Mutations at the interface of a minibinder with YbeY

An arginine on one helix of the bacterial endoribonuclease YbeY stands out at this binding site, surrounded by acidic and aliphatic side chains from a 64-residue minibinder. Nearby, the target offers a hydrophobic patch with an aspartate among its residues. All structures and changes in binding described here come from computation, not measurement.

Target sequence: MSSFTFTVHKPASIRYPQKLLNRLQEMLKQHDIARRKNVHASLVWVGEKRMARLQAAYRGKSAATNVLTFPYERVGDSYQTDIVLCRNVIAKDAKKRKVTLEQETTHLILHGLLHVLGFEHHTARGRMKMETLEQMLLEDIFGRSFKDLHGISDGA

Starting binder sequence: SRRAIVEALAALRREAGGAELESVDFLLVLALADDDDDDDEEELNTFFESKIDRLREIIRRARR

This is the structural model for those sequences.
């Protein structure tokens, strides 16, 4: 049996309800995504300036991005990662994709978790597998009215 | 206390190797980045302190 746990670091002005994290944990456990692995993710919201600095340092790009994922070295079945999120970029992406901010944010968190677990998307087959799993889990969380999501770009 | 966080990370950097060094370098980039009105410095400091504590433990055990 696997576990997913979260630590959240965000300004009070950023609204992301604990119930969504609880639901994500439930769906990841129900679908046995991690099998026998234990994953802890620190979710850290930062502003555009701090995100742009990270993007420049680690991706050679000058603009802020929506998410960057920084995994720590695995210890046995224990996986830890930091998922750095930029609300303003996520909001722009959500508007463009015609989904809610909460839906886009949850999708990016899920995407980062799958990367930590070794899923890949640099091949067409890997991308299709990840997108199918992401869509299935997000439909379980948000219901069947949830629109199809494509083109999630991570900073990993 | 950002100065204290940066000093603690710098000290860890001198002791770290391999994957721990990459983690310390990431945290330093994040800690040294310019302030942003949209950041919560208290939450960021809590984040940094928890990661420093974990890295100290990992490095201590590795050096035994």
């Amino acid at each position: 049996m696997s576990s997913f746990t979260f630590t959240v670091h965000k300004p009070a002005s950023i609204r992301y309800p604990q119930k969504l994290l609880n639901r994500l944990q439930e769906m990841l456990k129900q679908h046995d995504i991690a099998r026998r692995k234990n994953v802890h993710a620190s979710l850290v919201w930062v502003g555009e300036k701090r995100m742009a600095r990270l993007q420049a340092a680690y991706r050679g790009k000058s603009a802020a991005t929506n998410v960057l994922t920084f995994p720590y070295e695995r210890v046995g079945d224990s996986y830890q990662t930091d998922i750095v999120l930029c609300r303003n970029v996520i909001a722009k992406d959500a508007k463009k994709r015609k989904v809610t901010l909460e839906q886009e944010t949850t999708h990016l968190i899920l995407h980062g978790l799958l990367h930590v677990l070794g899923f890949e998307h640099h091949t067409a087959r890997g991308r299709m597998k990840m997108e199918t799993l992401e869509q299935m889990l997000l439909e379980d969380i948000f219901g069947r009215s949830f629109k199809d999501l494509h083109g999630i770009s991570d900073g990993a | 206390s950002r100065r204290a966080i940066v000093e603690a990370l710098a000290a860890l950097r001198r002791e770290a190797g391999g994957a721990e060094l990459e983690s310390v370098d990431f945290l330093l980039v994040l800690a040294l980045a310019d302030d942003d009105d949209d950041d919560d410095e208290e939450e960021l400091n809590t984040f940094f302190e928890s990661k420093i504590d974990r890295l100290r433990e990992i490095i201590r055990r590795a050096r035994r």

The arginine is the target's R50. The binder's second helix lies against the target's L54, Y58, F70 and Y72, its acidic loop passes R50, and its third helix crosses the strands bearing H9, V44 and D82. Mutations always refer to the binder, and each variant is compared with the parent sequence, the best design up to that point.

1. D36W and D40W alter loop aspartates: D36 hydrogen-bonds to the target's backbone at E48 and K49, and D40 touches its P11. Predicted binding is greatly reduced. No reliable complex emerges, perhaps because bulky indoles cannot replace small carboxylates in this loop.

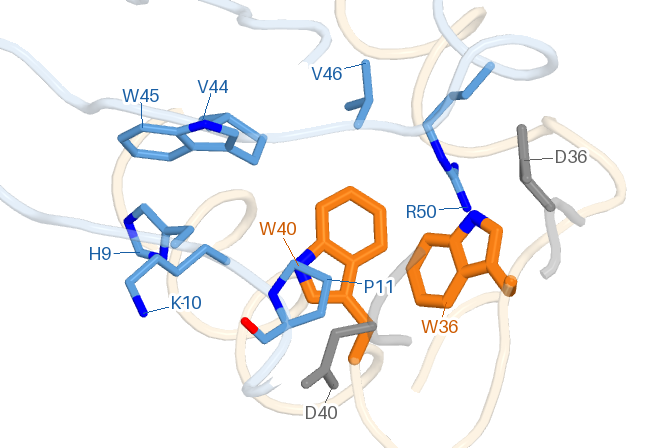
D36W and D40W near target P11, V46 and R50, with old side chains in gray, new ones in orange and target residues in blue. Here and below, any dashes link polar atoms that lie close in one sampled model; a bond that most other predictions lack is treated as absent in the text.

2. L30R replaces a second-helix leucine lying against the target's R50 and L54. The mutation is predicted to impair binding severely. The binder cannot be placed with confidence, plausibly because a positive charge now confronts R50.

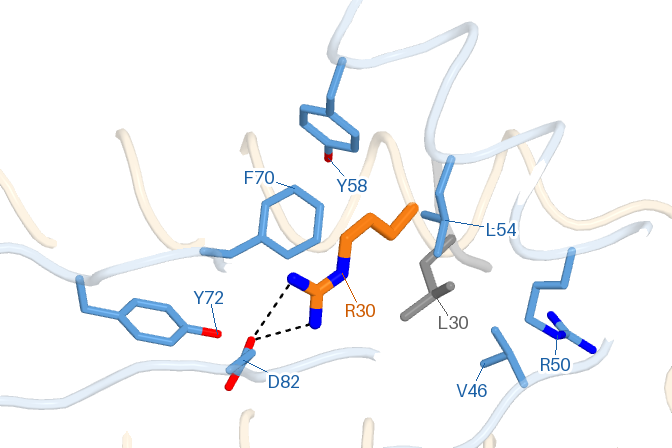
L30R with target R50 and L54.

3. L27I and L30V change that same leucine and another that grazes the target's Y72 and D82. The variant underperforms badly in silico. Neither new residue holds a contact; branching at the beta carbon may suit this helix poorly.

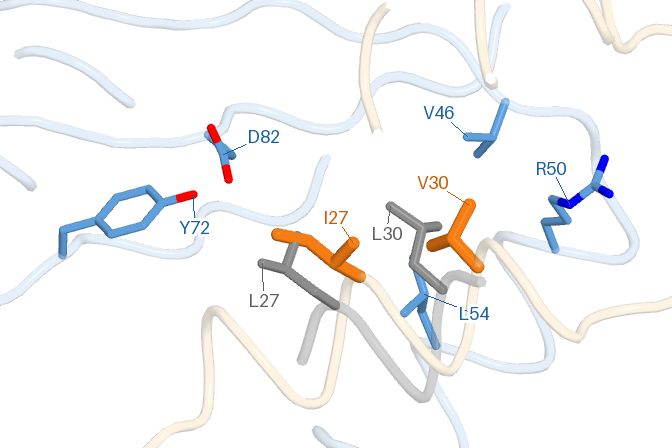
L27I and L30V with target R50, L54, Y72 and D82.

4. A33S, D36E, E43I and F47S come together. A33 touches the target's R50 and R53, D36 its backbone, E43 its H9, and F47 its H9, S42, V44 and D82. Predicted binding falls sharply, with no dependable model of the complex. Losing the phenyl ring is one plausible cause among several.

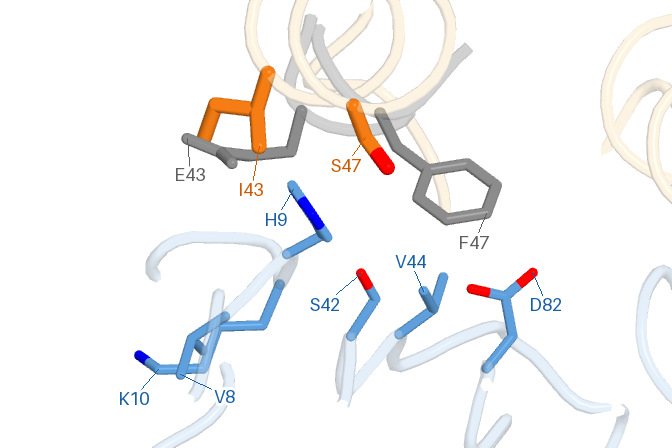
E43I and F47S with target H9, S42, V44 and D82.

5. S23N changes a second-helix serine resting against the target's Y72. Predicted binding is improved, and the variant becomes the parent sequence. Asparagine keeps that contact and hydrogen-bonds to the target's P71 backbone, probably because its amide reaches farther than a hydroxyl.

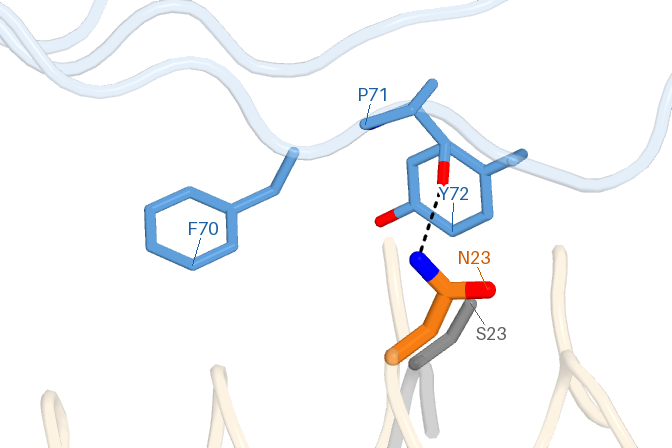
S23N with target F70, P71 and Y72.

6. D34L replaces a loop aspartate that, in this parent, only brushes the target's R50. Predicted binding is reduced. Leucine is equally peripheral, so contacts offer little explanation, though less negative charge near a basic helix could matter.

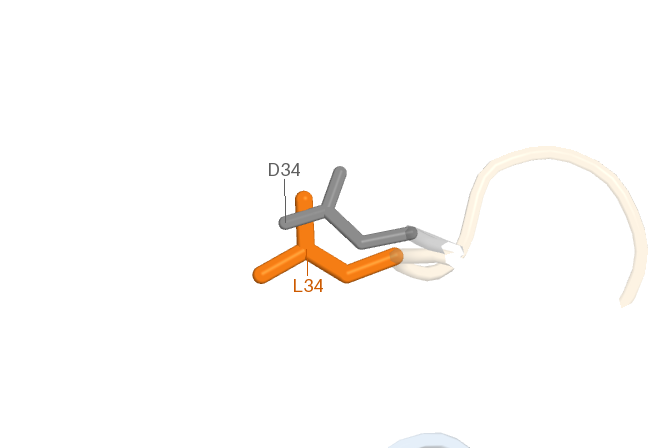
D34L, with no target residue close enough to draw.

7. D38V changes a loop residue loosely adjoining the target's P11, G47 and N88. The variant underperforms in silico. Valine reaches the target's V46, but binder D39 loses it and binder D36 loses its bond to the target's E48, suggesting a displaced loop.

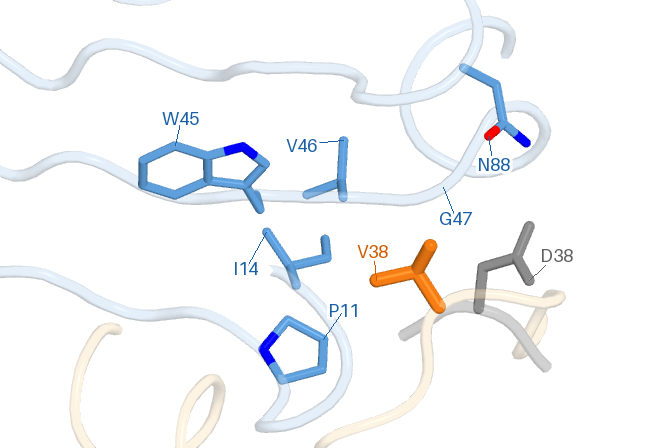
D38V with target P11, V46, G47 and N88.

8. E22Q neutralizes a second-helix glutamate at the fringe of the target's Y58. Predicted binding is essentially unchanged. Glutamine stays just as marginal, so this charge appears dispensable.

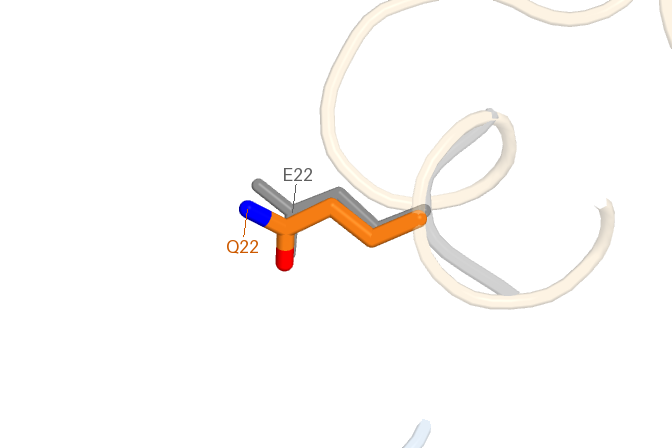
E22Q, with no target residue within drawing range.

9. D36Y and E41V remove the aspartate bonded to the target's backbone and a third-helix glutamate paired with its R50. They are predicted to impair binding greatly. Tyrosine leans on R50 without those hydrogen bonds, and valine makes no lasting contact. Hydrophobic bulk seems a poor substitute for these polar interactions.

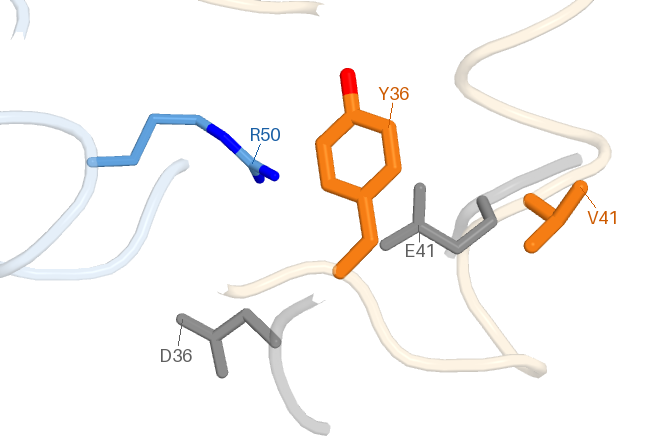
D36Y and E41V near target R50, with the old binder laid onto the new pose.

10. A19R and F26Y alter the second helix, where A19 touches the target's E73 and F26 sits among its L54, F70, D82 and V84. The variant outperforms the parent sequence in silico and replaces it. Arginine extends along the target's P71, Y72 and E73, while tyrosine lies against Y58 and F70 and hydrogen-bonds to D82. Both plausibly complement acidic residues, but their contributions cannot be separated.

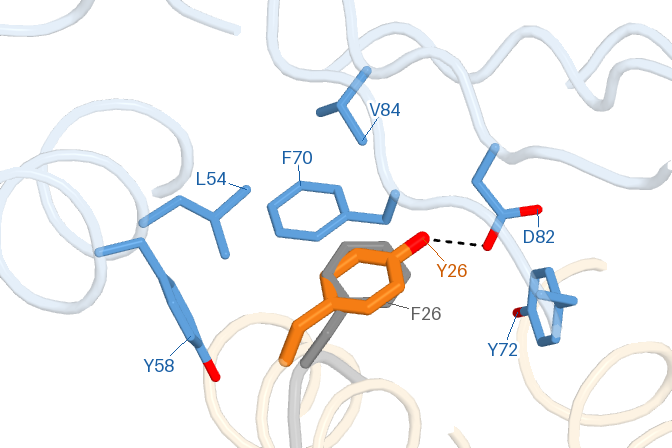
F26Y with target L54, Y58, F70 and D82.

11. N23F, D34Y, D35Y and L44I replace the asparagine bonded to the target's P71, two aspartates skirting its R50, and a leucine touching R50. Predicted binding is much reduced. Phenylalanine meets the target's F70, P71 and Y72 but cannot supply the hydrogen bond. Y34 touches R50, Y35 hardly does, and I44 disengages. Added aromatic surface apparently fails to offset the losses.

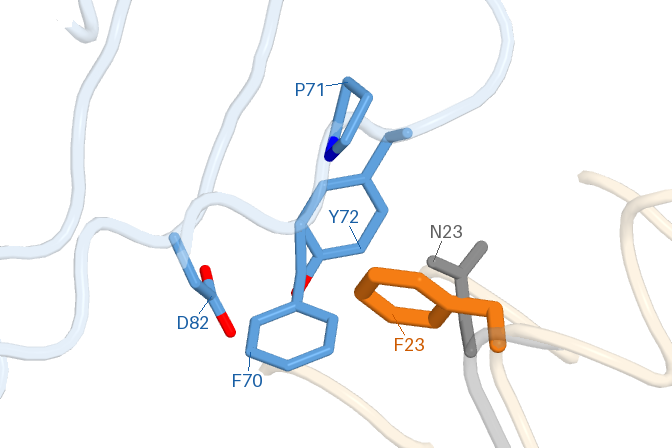
N23F with target F70, P71 and Y72.

12. T46K changes a third-helix threonine in faint contact with the target's H9. In silico, the variant matches its parent. Lysine also remains at the margin, which probably explains the tolerance.

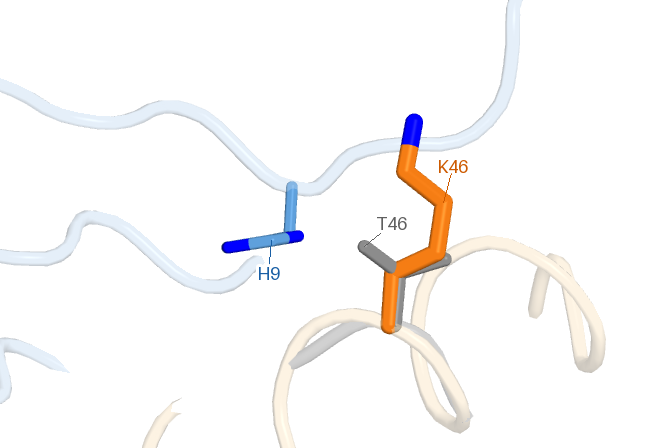
T46K with target H9.

13. D39E lengthens a loop aspartate that touches the target's V46, bonds to its G47 backbone and pairs with R50. Predicted binding is about the same. Glutamate keeps none of these contacts steadily, so they do not account for the result; retaining the charge may suffice.

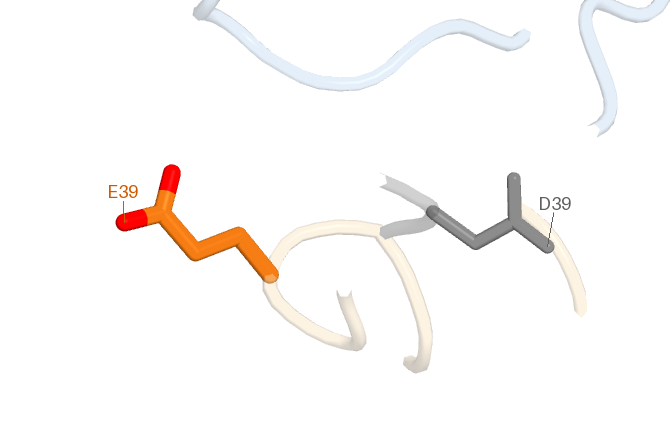
D39E, with the old binder laid onto the new pose and no target residue near enough to draw.

14. L44Y enlarges a third-helix leucine lying against the target's R50. The mutation is predicted to impair binding. Tyrosine touches the target's V46 and R50 and bonds to its W45 backbone, but binder D39 loses its hold on G47 and binder E41 its salt bridge. The ring may crowd the acidic residues around R50.

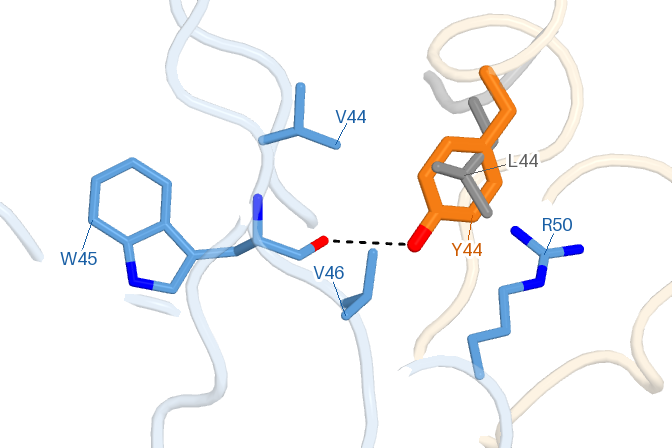
L44Y with target W45, V46 and R50.

15. E22Q is tried on the current parent, where the glutamate still only skims the target's Y58. Predicted binding is again effectively unchanged. Glutamine engages no further, consistent with a peripheral position.

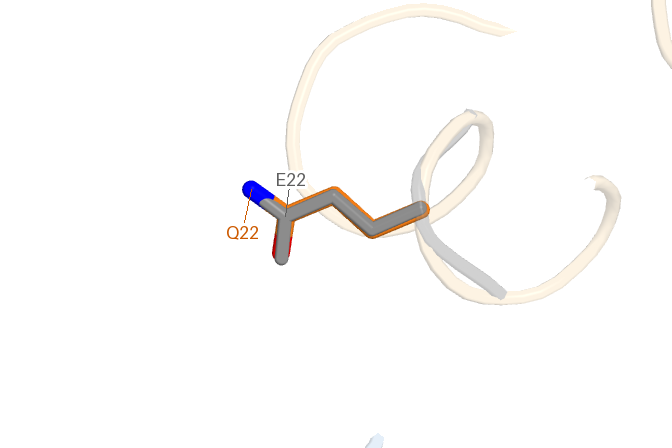
E22Q, with no target residue close enough to show.

16. D40S and I58Q replace a loop aspartate touching the target's P11 and a third-helix isoleucine touching its Y72. The variant underperforms in silico. Serine retains P11, but glutamine leaves Y72 and binder R19 loses the target's P71, Y72 and E73. Weaker packing around Y72 is a possible cause.

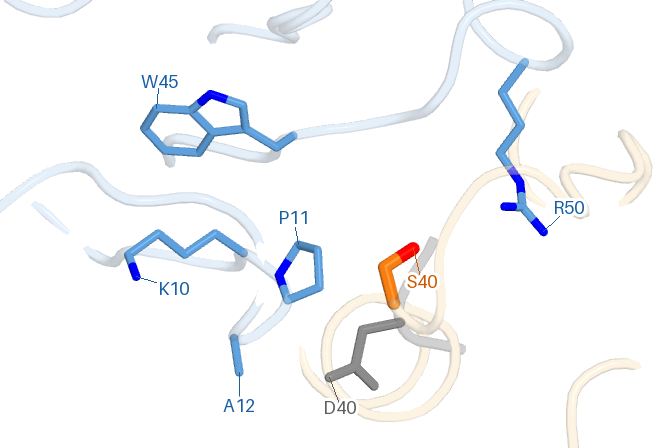
D40S with target K10, P11 and A12.

17. E20A, L30A, E43Q and D53E are combined. E20 lies near the target's like-charged E73, L30 against its R50 and L54, and E43 against its H9 and K10, while D53 has no persistent partner. Predicted binding is improved, and all four mutations are carried forward. A30 keeps L54 and a backbone bond to R50, Q43 still touches H9 and K10, and A20 and E53 stand clear. Binder V29 regains the target's A57 and Y58. Relieved repulsion or closer helix seating may help, though no mutation is isolated.

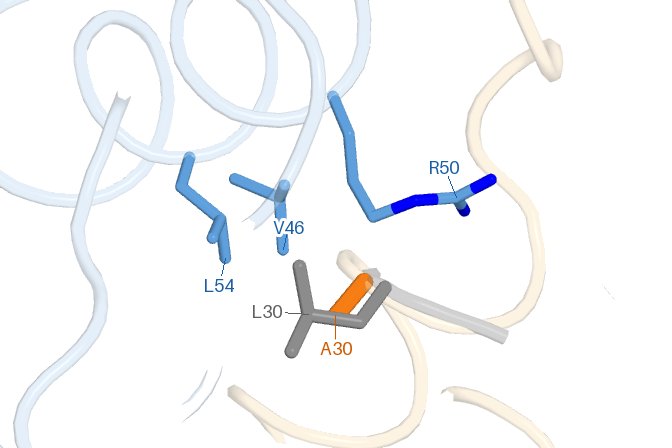
L30A with target V46, R50 and L54.

18. Y26R, A33S, D39I and L55K replace the tyrosine bonded to the target's D82, the alanine beside its R50 and R53, the aspartate paired with R50, and a leucine on its Y72. Predicted binding drops steeply. No credible arrangement is found, possibly because charges enter hydrophobic contacts while the loop loses an acid.

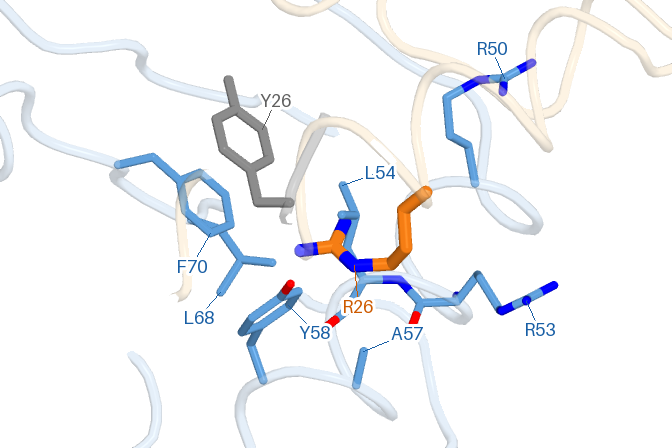
Y26R with target L54, Y58 and F70, the variant laid onto the earlier design's pose.

19. D34P, D40S, K51S and R54I are made together. D34 grazes the target's K49 and R50, D40 touches its P11, K51 bonds to its S42 and D82, and R54 meets its Y72 and Q80. Predicted binding is roughly unchanged, so the parent sequence stays. P34 touches the target's R53, S40 retains P11, S51 hydrogen-bonds to Y72, and I54 rests against Y72 and Q80. New contacts may balance the lost salt bridge.

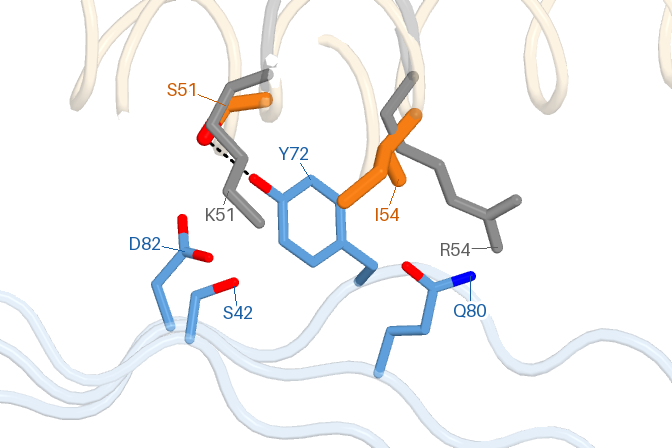
K51S and R54I with target S42, Y72, Q80 and D82.

The best design overall is variant 17, which carries A19R, E20A, S23N, F26Y, L30A, E43Q and D53E. It is predicted to bind far better than the starting design, with a confidently modelled interface.

Final binder sequence: SRRAIVEALAALRREAGGRALENVDYLLVAALADDDDDDDEEQLNTFFESKIERLREIIRRARR

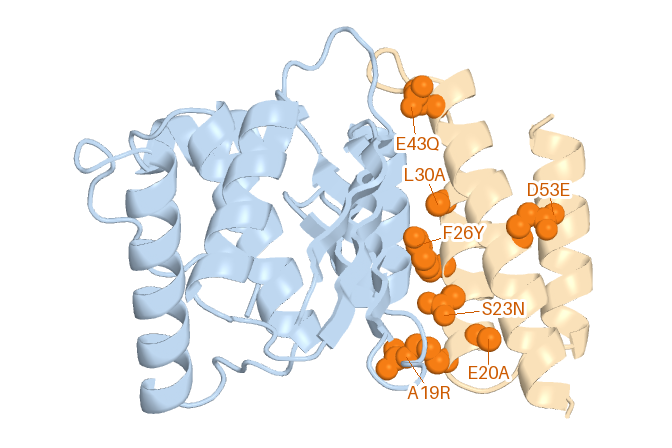
The final complex, with the target in pale blue, the binder in pale orange and side chains that differ from the start as orange spheres.

Against YbeY, the predictions favor a second helix that combines packing with well-placed hydrogen bonds. The clearest single gain is asparagine at binder position 23, reaching the target's P71 backbone. Support from combined mutations extends to tyrosine at 26 for the target's F70 and D82, arginine at 19 and no acid at 20 near its E73, and alanine at 30 beside its L54. Binder V29, F47, L55 and I58 supply further hydrophobic contact, although none is tested alone.

Around the target's R50, the predictions favor a mostly acidic loop, with aspartate at binder positions 36 and 38, either acid at 39, and leucine nearby at 44. Positions 22 and 46 tolerate the polar replacements tried. Arginine at 30, tyrosine at 44 and hydrophobic replacements for the loop's acids are best avoided, even when they add a contact with the target.